The target is acetyl-CoA carboxylase from Lactobacillaceae, possibly a single domain of it.

Target sequence: MNSDFRIIIQRIEKYFTRRRDTEYYLQVVNDQYDETYNFFINIRPRNQRMHSIPLHTVENYRLSYLEKLINKIMEQYQFSITYDGFVGLRWPMNQELIQKRRHKDE

Starting nanobody sequence: QWQLVESGGGLVQAGGSLRLSCTASGFPVRDYLTGWYRQTAGNEREWVAFITPLGLLLYADSVKGRFTISRDNAKNTVYLQMNSLKPEDTAVYYCATSDADDPDRESWGQGTPVTVSS

The predicted pose of the binder on its target:
């Protein structure tokens, strides 16, 4: 432990510049095909399109590992996080659904 | 030439304190994730504490509240203040830098041994 954590923190600091009128949030994508978790920082300046910047690909494909990794990141930052590709999955430790269904997807 | 030189290790009784220093030459430490790993015999190195370029302090759970990392940019030096030392803190402590986007800039010191006796 933990090159994934170190890489993600270093790259968050590179792109999370705390500009006014800019929305920042993390996105975690479950690539079920490659069996990876892909991390992005999403940046939306006021009146502009959202820009997704890849941060890191996590190859340790275990939800328990991902849960611990995200908890450590959230200790340092108060980001909103979105999850894609996790429909129906629950976090092993807290048992909550990872991804909530969107009304528009029904 | 990029170099990291550790100092401050030694023998100390449990409950005691040590201050480790890591001085860099050839590059400014403030530009890199810089900090400390430790290694016990027969085990892999584990991270202990790091400071990021923006000044975020990161600690392993096993040392939180007992160890403090700090940086003096004018001296190009990173410190690890280790208080309330336990025998389980016995290890070789290594200073290291990393940059996720420039892996050729990873640097390691030679290590400084710390022994905590009961």

Nothing here is measured: every structure and every effect on binding is a computed prediction.

## Candidate 1: two CDR3 aspartates

Relative to the starting nanobody, our first baseline, a candidate with Asp99 to Leu and Asp101 to Glu is expected to bind worse. Asp99 only grazes target Gln10, but Asp101 forms salt bridges with target Arg11 and Lys14. Glutamate keeps the charge, though its extra length may misalign those pairs. The candidate has no reliable pose to confirm this, and the baseline stays.

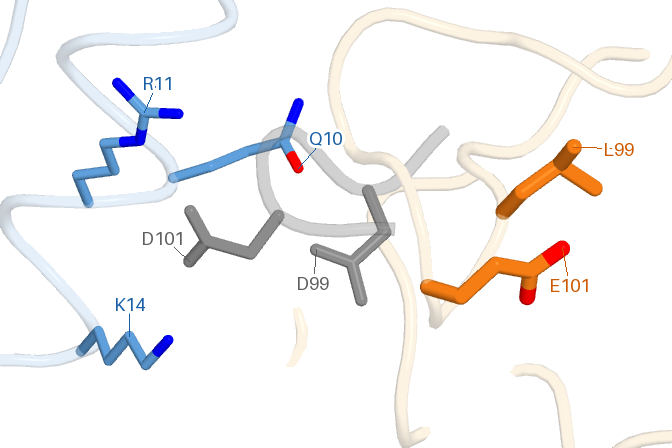
Asp99 to Leu and Asp101 to Glu, overlaid on the baseline pose, with old side chains gray, new ones orange and target Gln10, Arg11 and Lys14 blue. In every panel, a dashed line is a polar contact in that particular model; some don't hold up in repeat predictions, and the text doesn't count them.

## Candidate 2: polar residues in CDR3

Applied to this binder, Asp99 to His with Asp101 to Gln is predicted to be detrimental. Its placement is uncertain, but neutral glutamine cannot replace the salt bridges to target Arg11 and Lys14, a plausible cost.

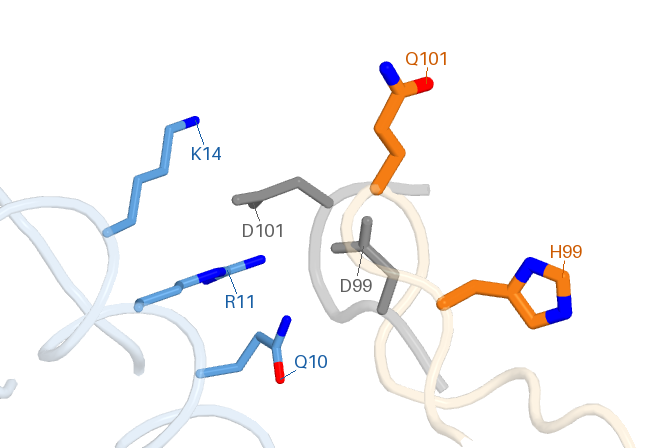
Asp99 to His and Asp101 to Gln beside target Gln10, Arg11 and Lys14.

## Candidate 3: CDR1 and CDR2

Leu33 to Thr with Thr52 to Arg: a far worse binder in the prediction. In the baseline, Leu33 of CDR1 rests against target Arg6 and Gln10, and Thr52 of CDR2 hydrogen-bonds to target Glu13. Arginine complements that glutamate in charge but may be too long to fit, while threonine at 33 offers less nonpolar surface. No dependable structure separates these possibilities.

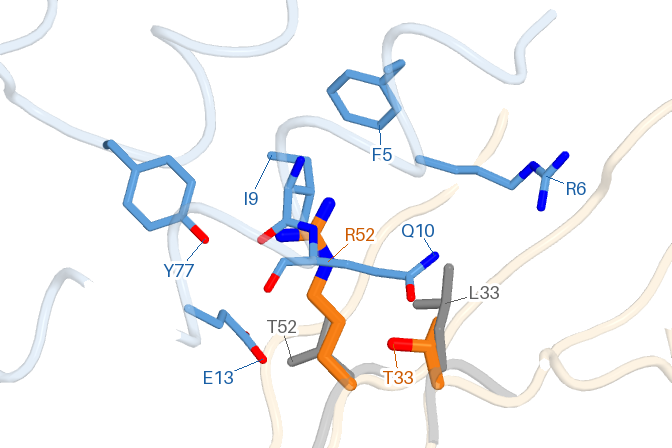
Leu33 to Thr and Thr52 to Arg, overlaid on the baseline pose near target Arg6, Gln10 and Glu13.

## Candidate 4: a ring at 52

Compared with the baseline, Thr52 to Tyr with Asp99 to Gln is expected to bind far worse. Tyrosine retains a hydroxyl but carries it on a bulky ring, probably out of position for target Glu13. The new contacts cannot be modelled with confidence.

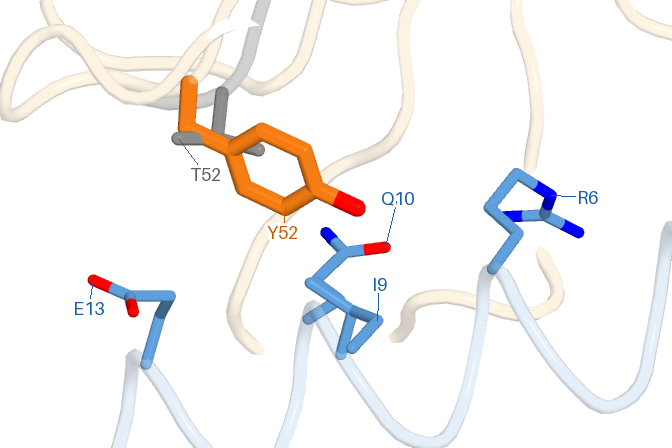
Thr52 to Tyr near target Arg6, Ile9, Gln10 and Glu13.

## Candidate 5: positions 58 and 100

In this binder, Leu58 to Asn with Ala100 to Asp is predicted to harm binding. Leu58 of CDR2 lies against target Phe5 and Gln76. Ala100 of CDR3 nestles among target Ile7, Gln10 and Arg11, its backbone hydrogen-bonding to the last two. Both substitutions put polar groups where nonpolar ones make contact, which may be costly, though the resulting pose is unclear.

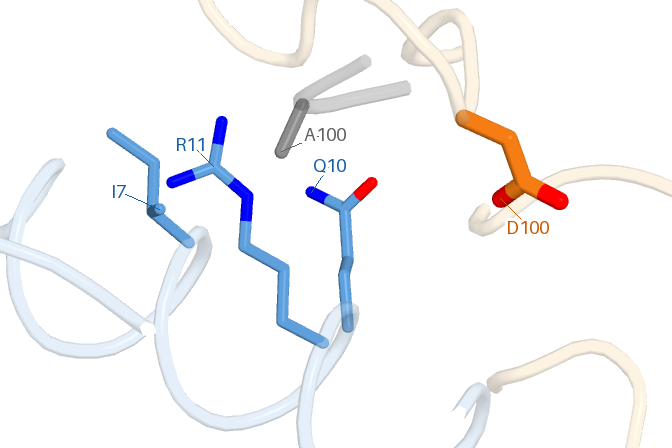
Ala100 to Asp, overlaid on the baseline pose beside target Ile7, Gln10 and Arg11.

## Candidate 6: shifting a charge

Asp99 to Thr with Ala100 to Asp: a weaker predicted binder, again without a trustworthy pose. Both candidates carrying Asp100 fall behind, suggesting that nearby target Arg11 does not compensate for crowding a carboxylate into alanine's place. Neither tests that substitution alone.

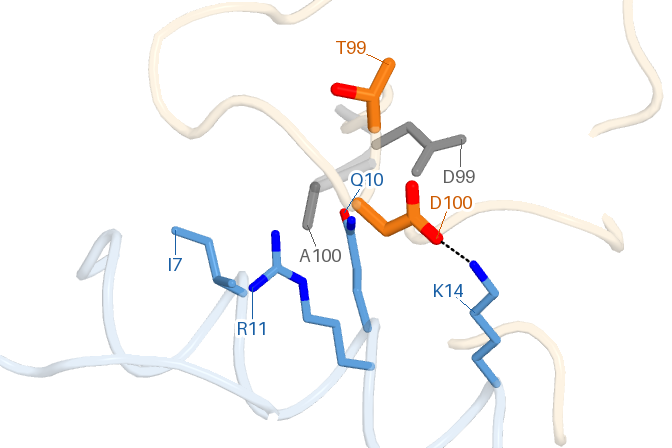
Asp99 to Thr and Ala100 to Asp near target Ile7, Gln10, Arg11 and Lys14.

## Candidate 7: phenylalanines in CDR2

Against the baseline, Leu54 to Phe with Leu57 to Phe is expected to bind far worse. Leu54 leans on target Glu13 and bonds to it through the backbone, while Leu57 only brushes target Gln76. Two rigid rings might distort this loop, but the model cannot place the candidate reliably.

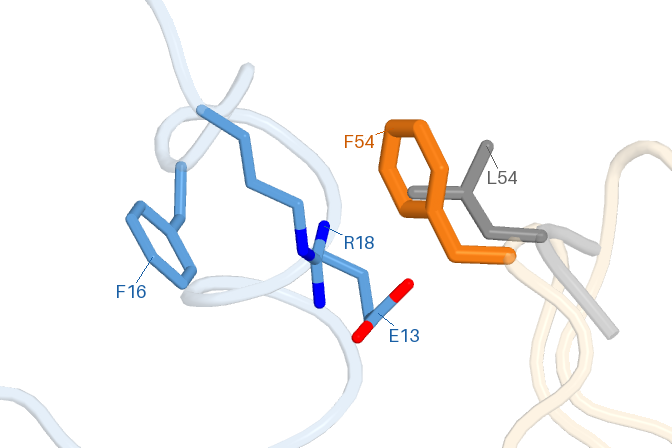
Leu54 to Phe beside target Glu13, Phe16 and Arg18.

## Candidate 8: positions 54 and 56

Applied to this binder, Leu54 to Lys with Leu56 to Phe is predicted to be strongly detrimental. Leu56 fits against target Gln76 and Tyr77, where a ring may be too large. With no credible pose, neither substitution can be singled out. The starting design remains the baseline.

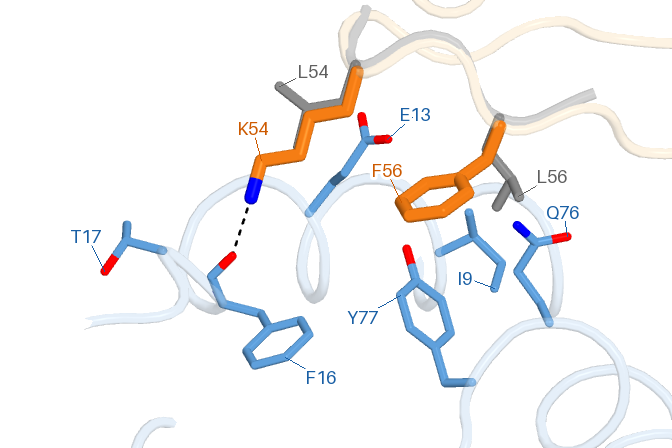
Leu54 to Lys and Leu56 to Phe near target Glu13, Gln76 and Tyr77.

## Candidate 9: positions 53 and 54

Pro53 to Val with Leu54 to Lys: a better predicted binder. Pro53 hardly reaches target Glu13, whereas Val53 makes a backbone hydrogen bond to it, plausibly using the amide hydrogen that proline lacks. Lys54 keeps leucine's contacts and adds a hydrogen bond to the same glutamate's backbone. Elsewhere, binder Trp47 gains a hydrogen bond to target Asn2, and binder Leu56 leaves target Tyr77.

Both substitutions enter the baseline. Since Lys54 is tolerated here, the previous candidate probably suffers from Phe56 or from that particular pairing.

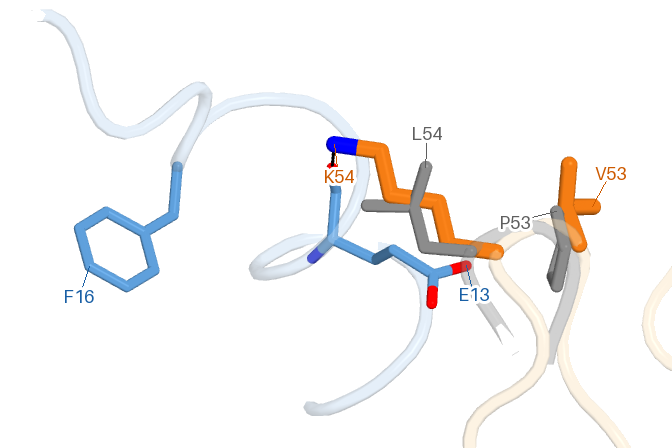
Pro53 to Val and Leu54 to Lys beside target Glu13 and Phe16.

## Candidate 10: positions 53 and 57

Relative to the new baseline, Val53 to Pro with Leu57 to Ile is expected to bind worse. Position 53 loses its backbone bond to target Glu13, binder Trp47 loses its bond to target Asn2, and Ile57 makes no lasting contact. This supports a role for Val53, although isoleucine may share the cost.

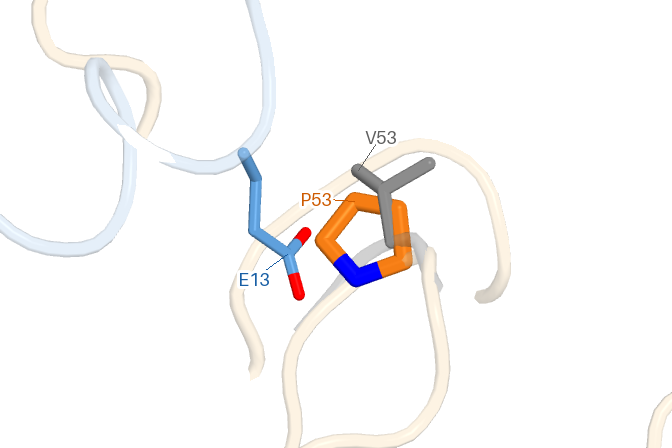
Val53 to Pro beside target Glu13.

## Candidate 11: positions 58 and 106

In this binder, Leu58 to Ala with Glu106 to Leu is predicted to be highly beneficial. Glu106 of CDR3 has no stable partner, but Leu106 settles against target Arg6, whose long side chain offers nonpolar surface as well as charge. Ala58 keeps target Phe5 and gives up target Gln76.

The smaller side chain may let CDR2 sit closer: binder Phe50 now meets target Ile9, Leu56 regains target Tyr77, and the Leu57 backbone bonds to target Gln76. In exchange, binder Trp47 loses its bond to target Asn2, and Ala100 loses its contact with target Ile7 and backbone bond to target Gln10. Both substitutions join the baseline, their separate contributions unknown.

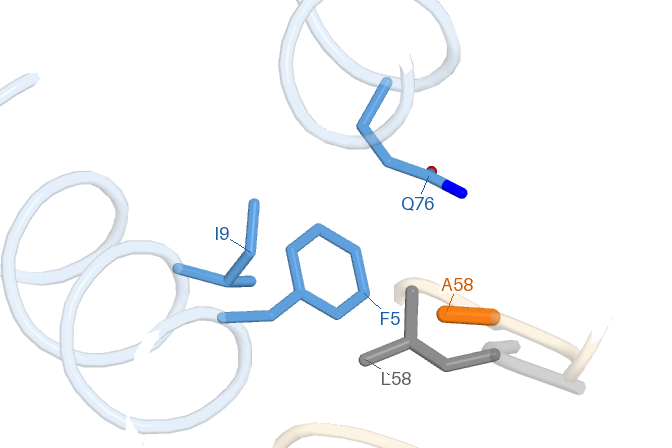
Leu58 to Ala near target Phe5, Ile9 and Gln76.

## Candidate 12: resizing two leucines

Leu33 to Trp with Leu106 to Val: a much poorer predicted binder. Trp33 reaches the same target residues as leucine, Arg6 and Gln10, while the shorter Val106 nearly loses the arginine. Binder Ser98 also loses its packing against target Arg6 and backbone bond to target Gln10, perhaps displaced by the indole.

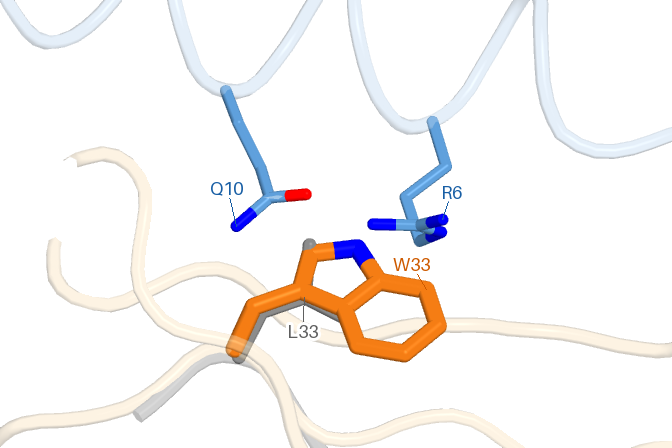
Leu33 to Trp beside target Arg6 and Gln10.

## Candidate 13: positions 53 and 99

Compared with the baseline, Val53 to Met with Asp99 to Leu is expected to bind worse. In this baseline Val53 only skims target Glu13, as does methionine. Leu99 loses a faint contact with target Gln10, and neighbouring Ser98 loses the same interactions as in the previous candidate. The cost may therefore come indirectly, through the shape of CDR3.

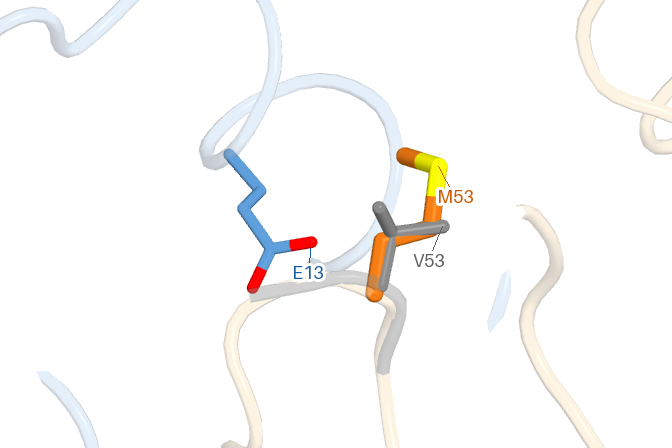
Val53 to Met beside target Glu13.

## Candidate 14: branched side chains

Applied to this binder, Phe50 to Ile with Asp104 to Val is predicted to be detrimental. The Phe50 ring in CDR2 spans target Phe5, Arg6 and Ile9, whereas isoleucine scarcely reaches the first. Val104 in CDR3 gains packing against target Ile7, apparently too little to compensate, and binder Ser98 stops packing against target Arg6.

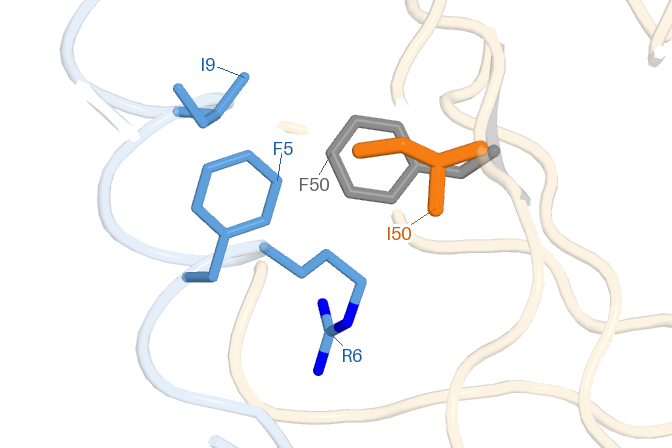
Phe50 to Ile near target Phe5, Arg6 and Ile9.

## Candidate 15: positions 54 and 103

Lys54 to Asp with Pro103 to Gln: a far weaker computed binder. Aspartate brings a negative charge beside target Glu13, inviting repulsion. Pro103 of CDR3 touches target Ile7 and bonds through its backbone to target Arg6, an arrangement glutamine could loosen. Both explanations are tentative without a reliable pose.

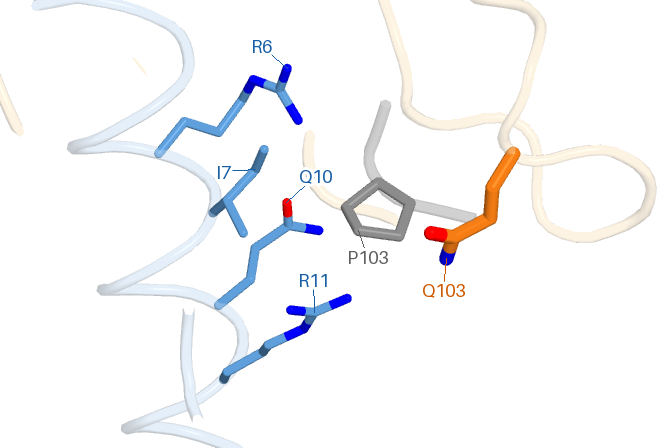
Pro103 to Gln, overlaid on the baseline pose near target Arg6, Ile7, Gln10 and Arg11.

## Candidate 16: positions 99 and 103

Relative to the baseline, Asp99 to Asn with Pro103 to Gly is expected to bind about the same. Asn99 still grazes target Gln10. Gly103 gives up target Ile7 but keeps the backbone bond to target Arg6, suggesting that the proline ring is dispensable. Binder Ser98 loses its backbone bond to target Gln10, so that loss need not be costly. The baseline is kept.

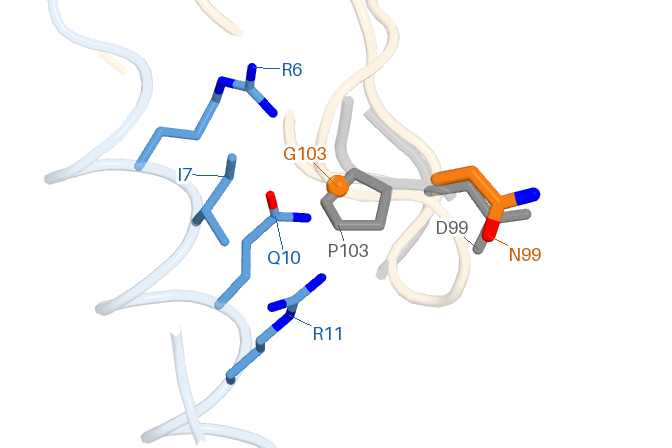
Asp99 to Asn and Pro103 to Gly near target Arg6, Ile7, Gln10 and Arg11.

## Candidate 17: positions 104 and 106

In this binder, Asp104 to Gly with Leu106 to Ile is predicted to impair binding. Gly104 loses a slight contact with target Ile7, while Ile106 still lies against target Arg6. Binder Ser98 stops packing against that arginine, and Ala100 gains packing against target Gln10. These small shifts do not clearly explain the result.

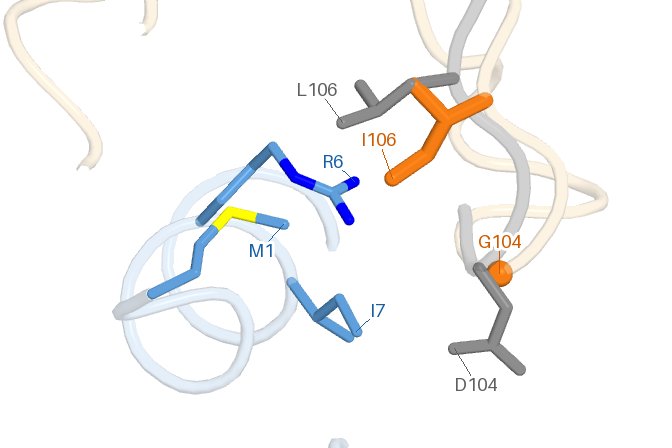
Asp104 to Gly and Leu106 to Ile near target Met1, Arg6 and Ile7.

## Candidate 18: positions 50 and 53

Phe50 to Val with Val53 to Arg: a far worse predicted binder. The pose is unresolved, but valine, like isoleucine earlier, probably cannot cover target Phe5, Arg6 and Ile9 as the ring does. A long, charged side chain at 53 may add its own penalty. Neither substitution is kept.

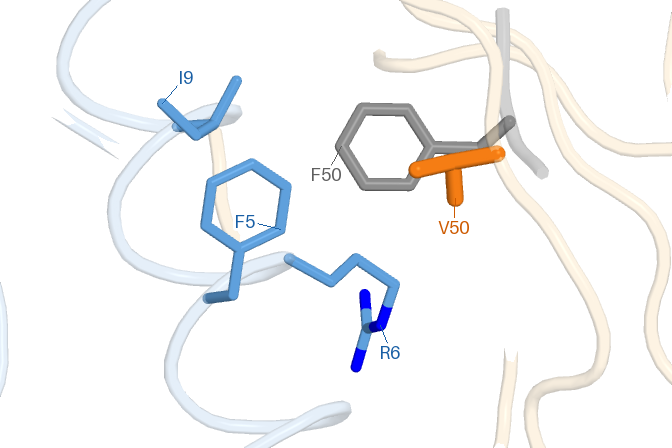
Phe50 to Val near target Phe5, Arg6 and Ile9.

## The resulting design

The best design is candidate 11, carrying Pro53 to Val, Leu54 to Lys, Leu58 to Ala and Glu106 to Leu. It is predicted to bind far better than the start, with moderate confidence in its modelled interface.

Final sequence: QWQLVESGGGLVQAGGSLRLSCTASGFPVRDYLTGWYRQTAGNEREWVAFITVKGLLAYADSVKGRFTISRDNAKNTVYLQMNSLKPEDTAVYYCATSDADDPDRLSWGQGTPVTVSS

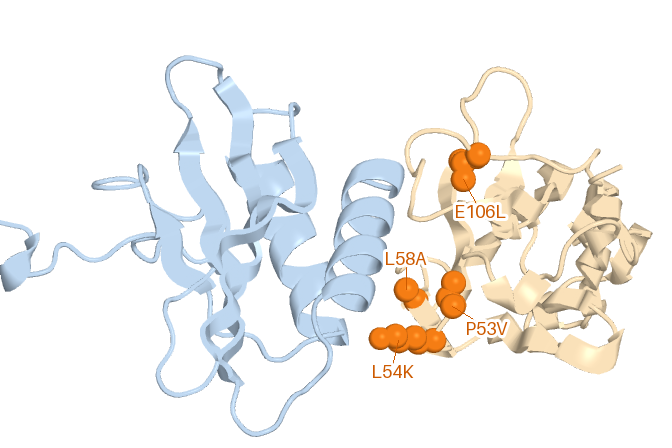
The final complex, with the target pale blue, the binder pale orange and side chains that differ from the start as orange spheres.

## What this target wants

The predictions favor nonpolar cover for the target helix bearing Phe5, Arg6, Ile9 and Gln10: on the binder, an aromatic ring at 50, leucines at 33 and 106, and a small alanine at 58. Binder Ser98 and the backbone at 103 add hydrogen bonds there. Around target Glu13, they favor a compact Thr52 followed by Val53 and Lys54.

On the other contacted helical stretch, binder Leu56 meets target Gln76 and adjoining Tyr77, and the backbones of Leu57 and Tyr59 supply hydrogen bonds. Framework Trp47 spans target Asn2, Phe5 and Lys72, while framework Asp61 and Lys64 pair with target Lys72 and Glu75 respectively, though each also sits near a like charge.

In the binder, the predictions discourage bulky replacements at 33, 52 and 56, smaller branched residues at 50, aspartate at 54 or 100, and a shorter side chain at 106. Because every candidate changes two residues, each of these preferences remains an inference.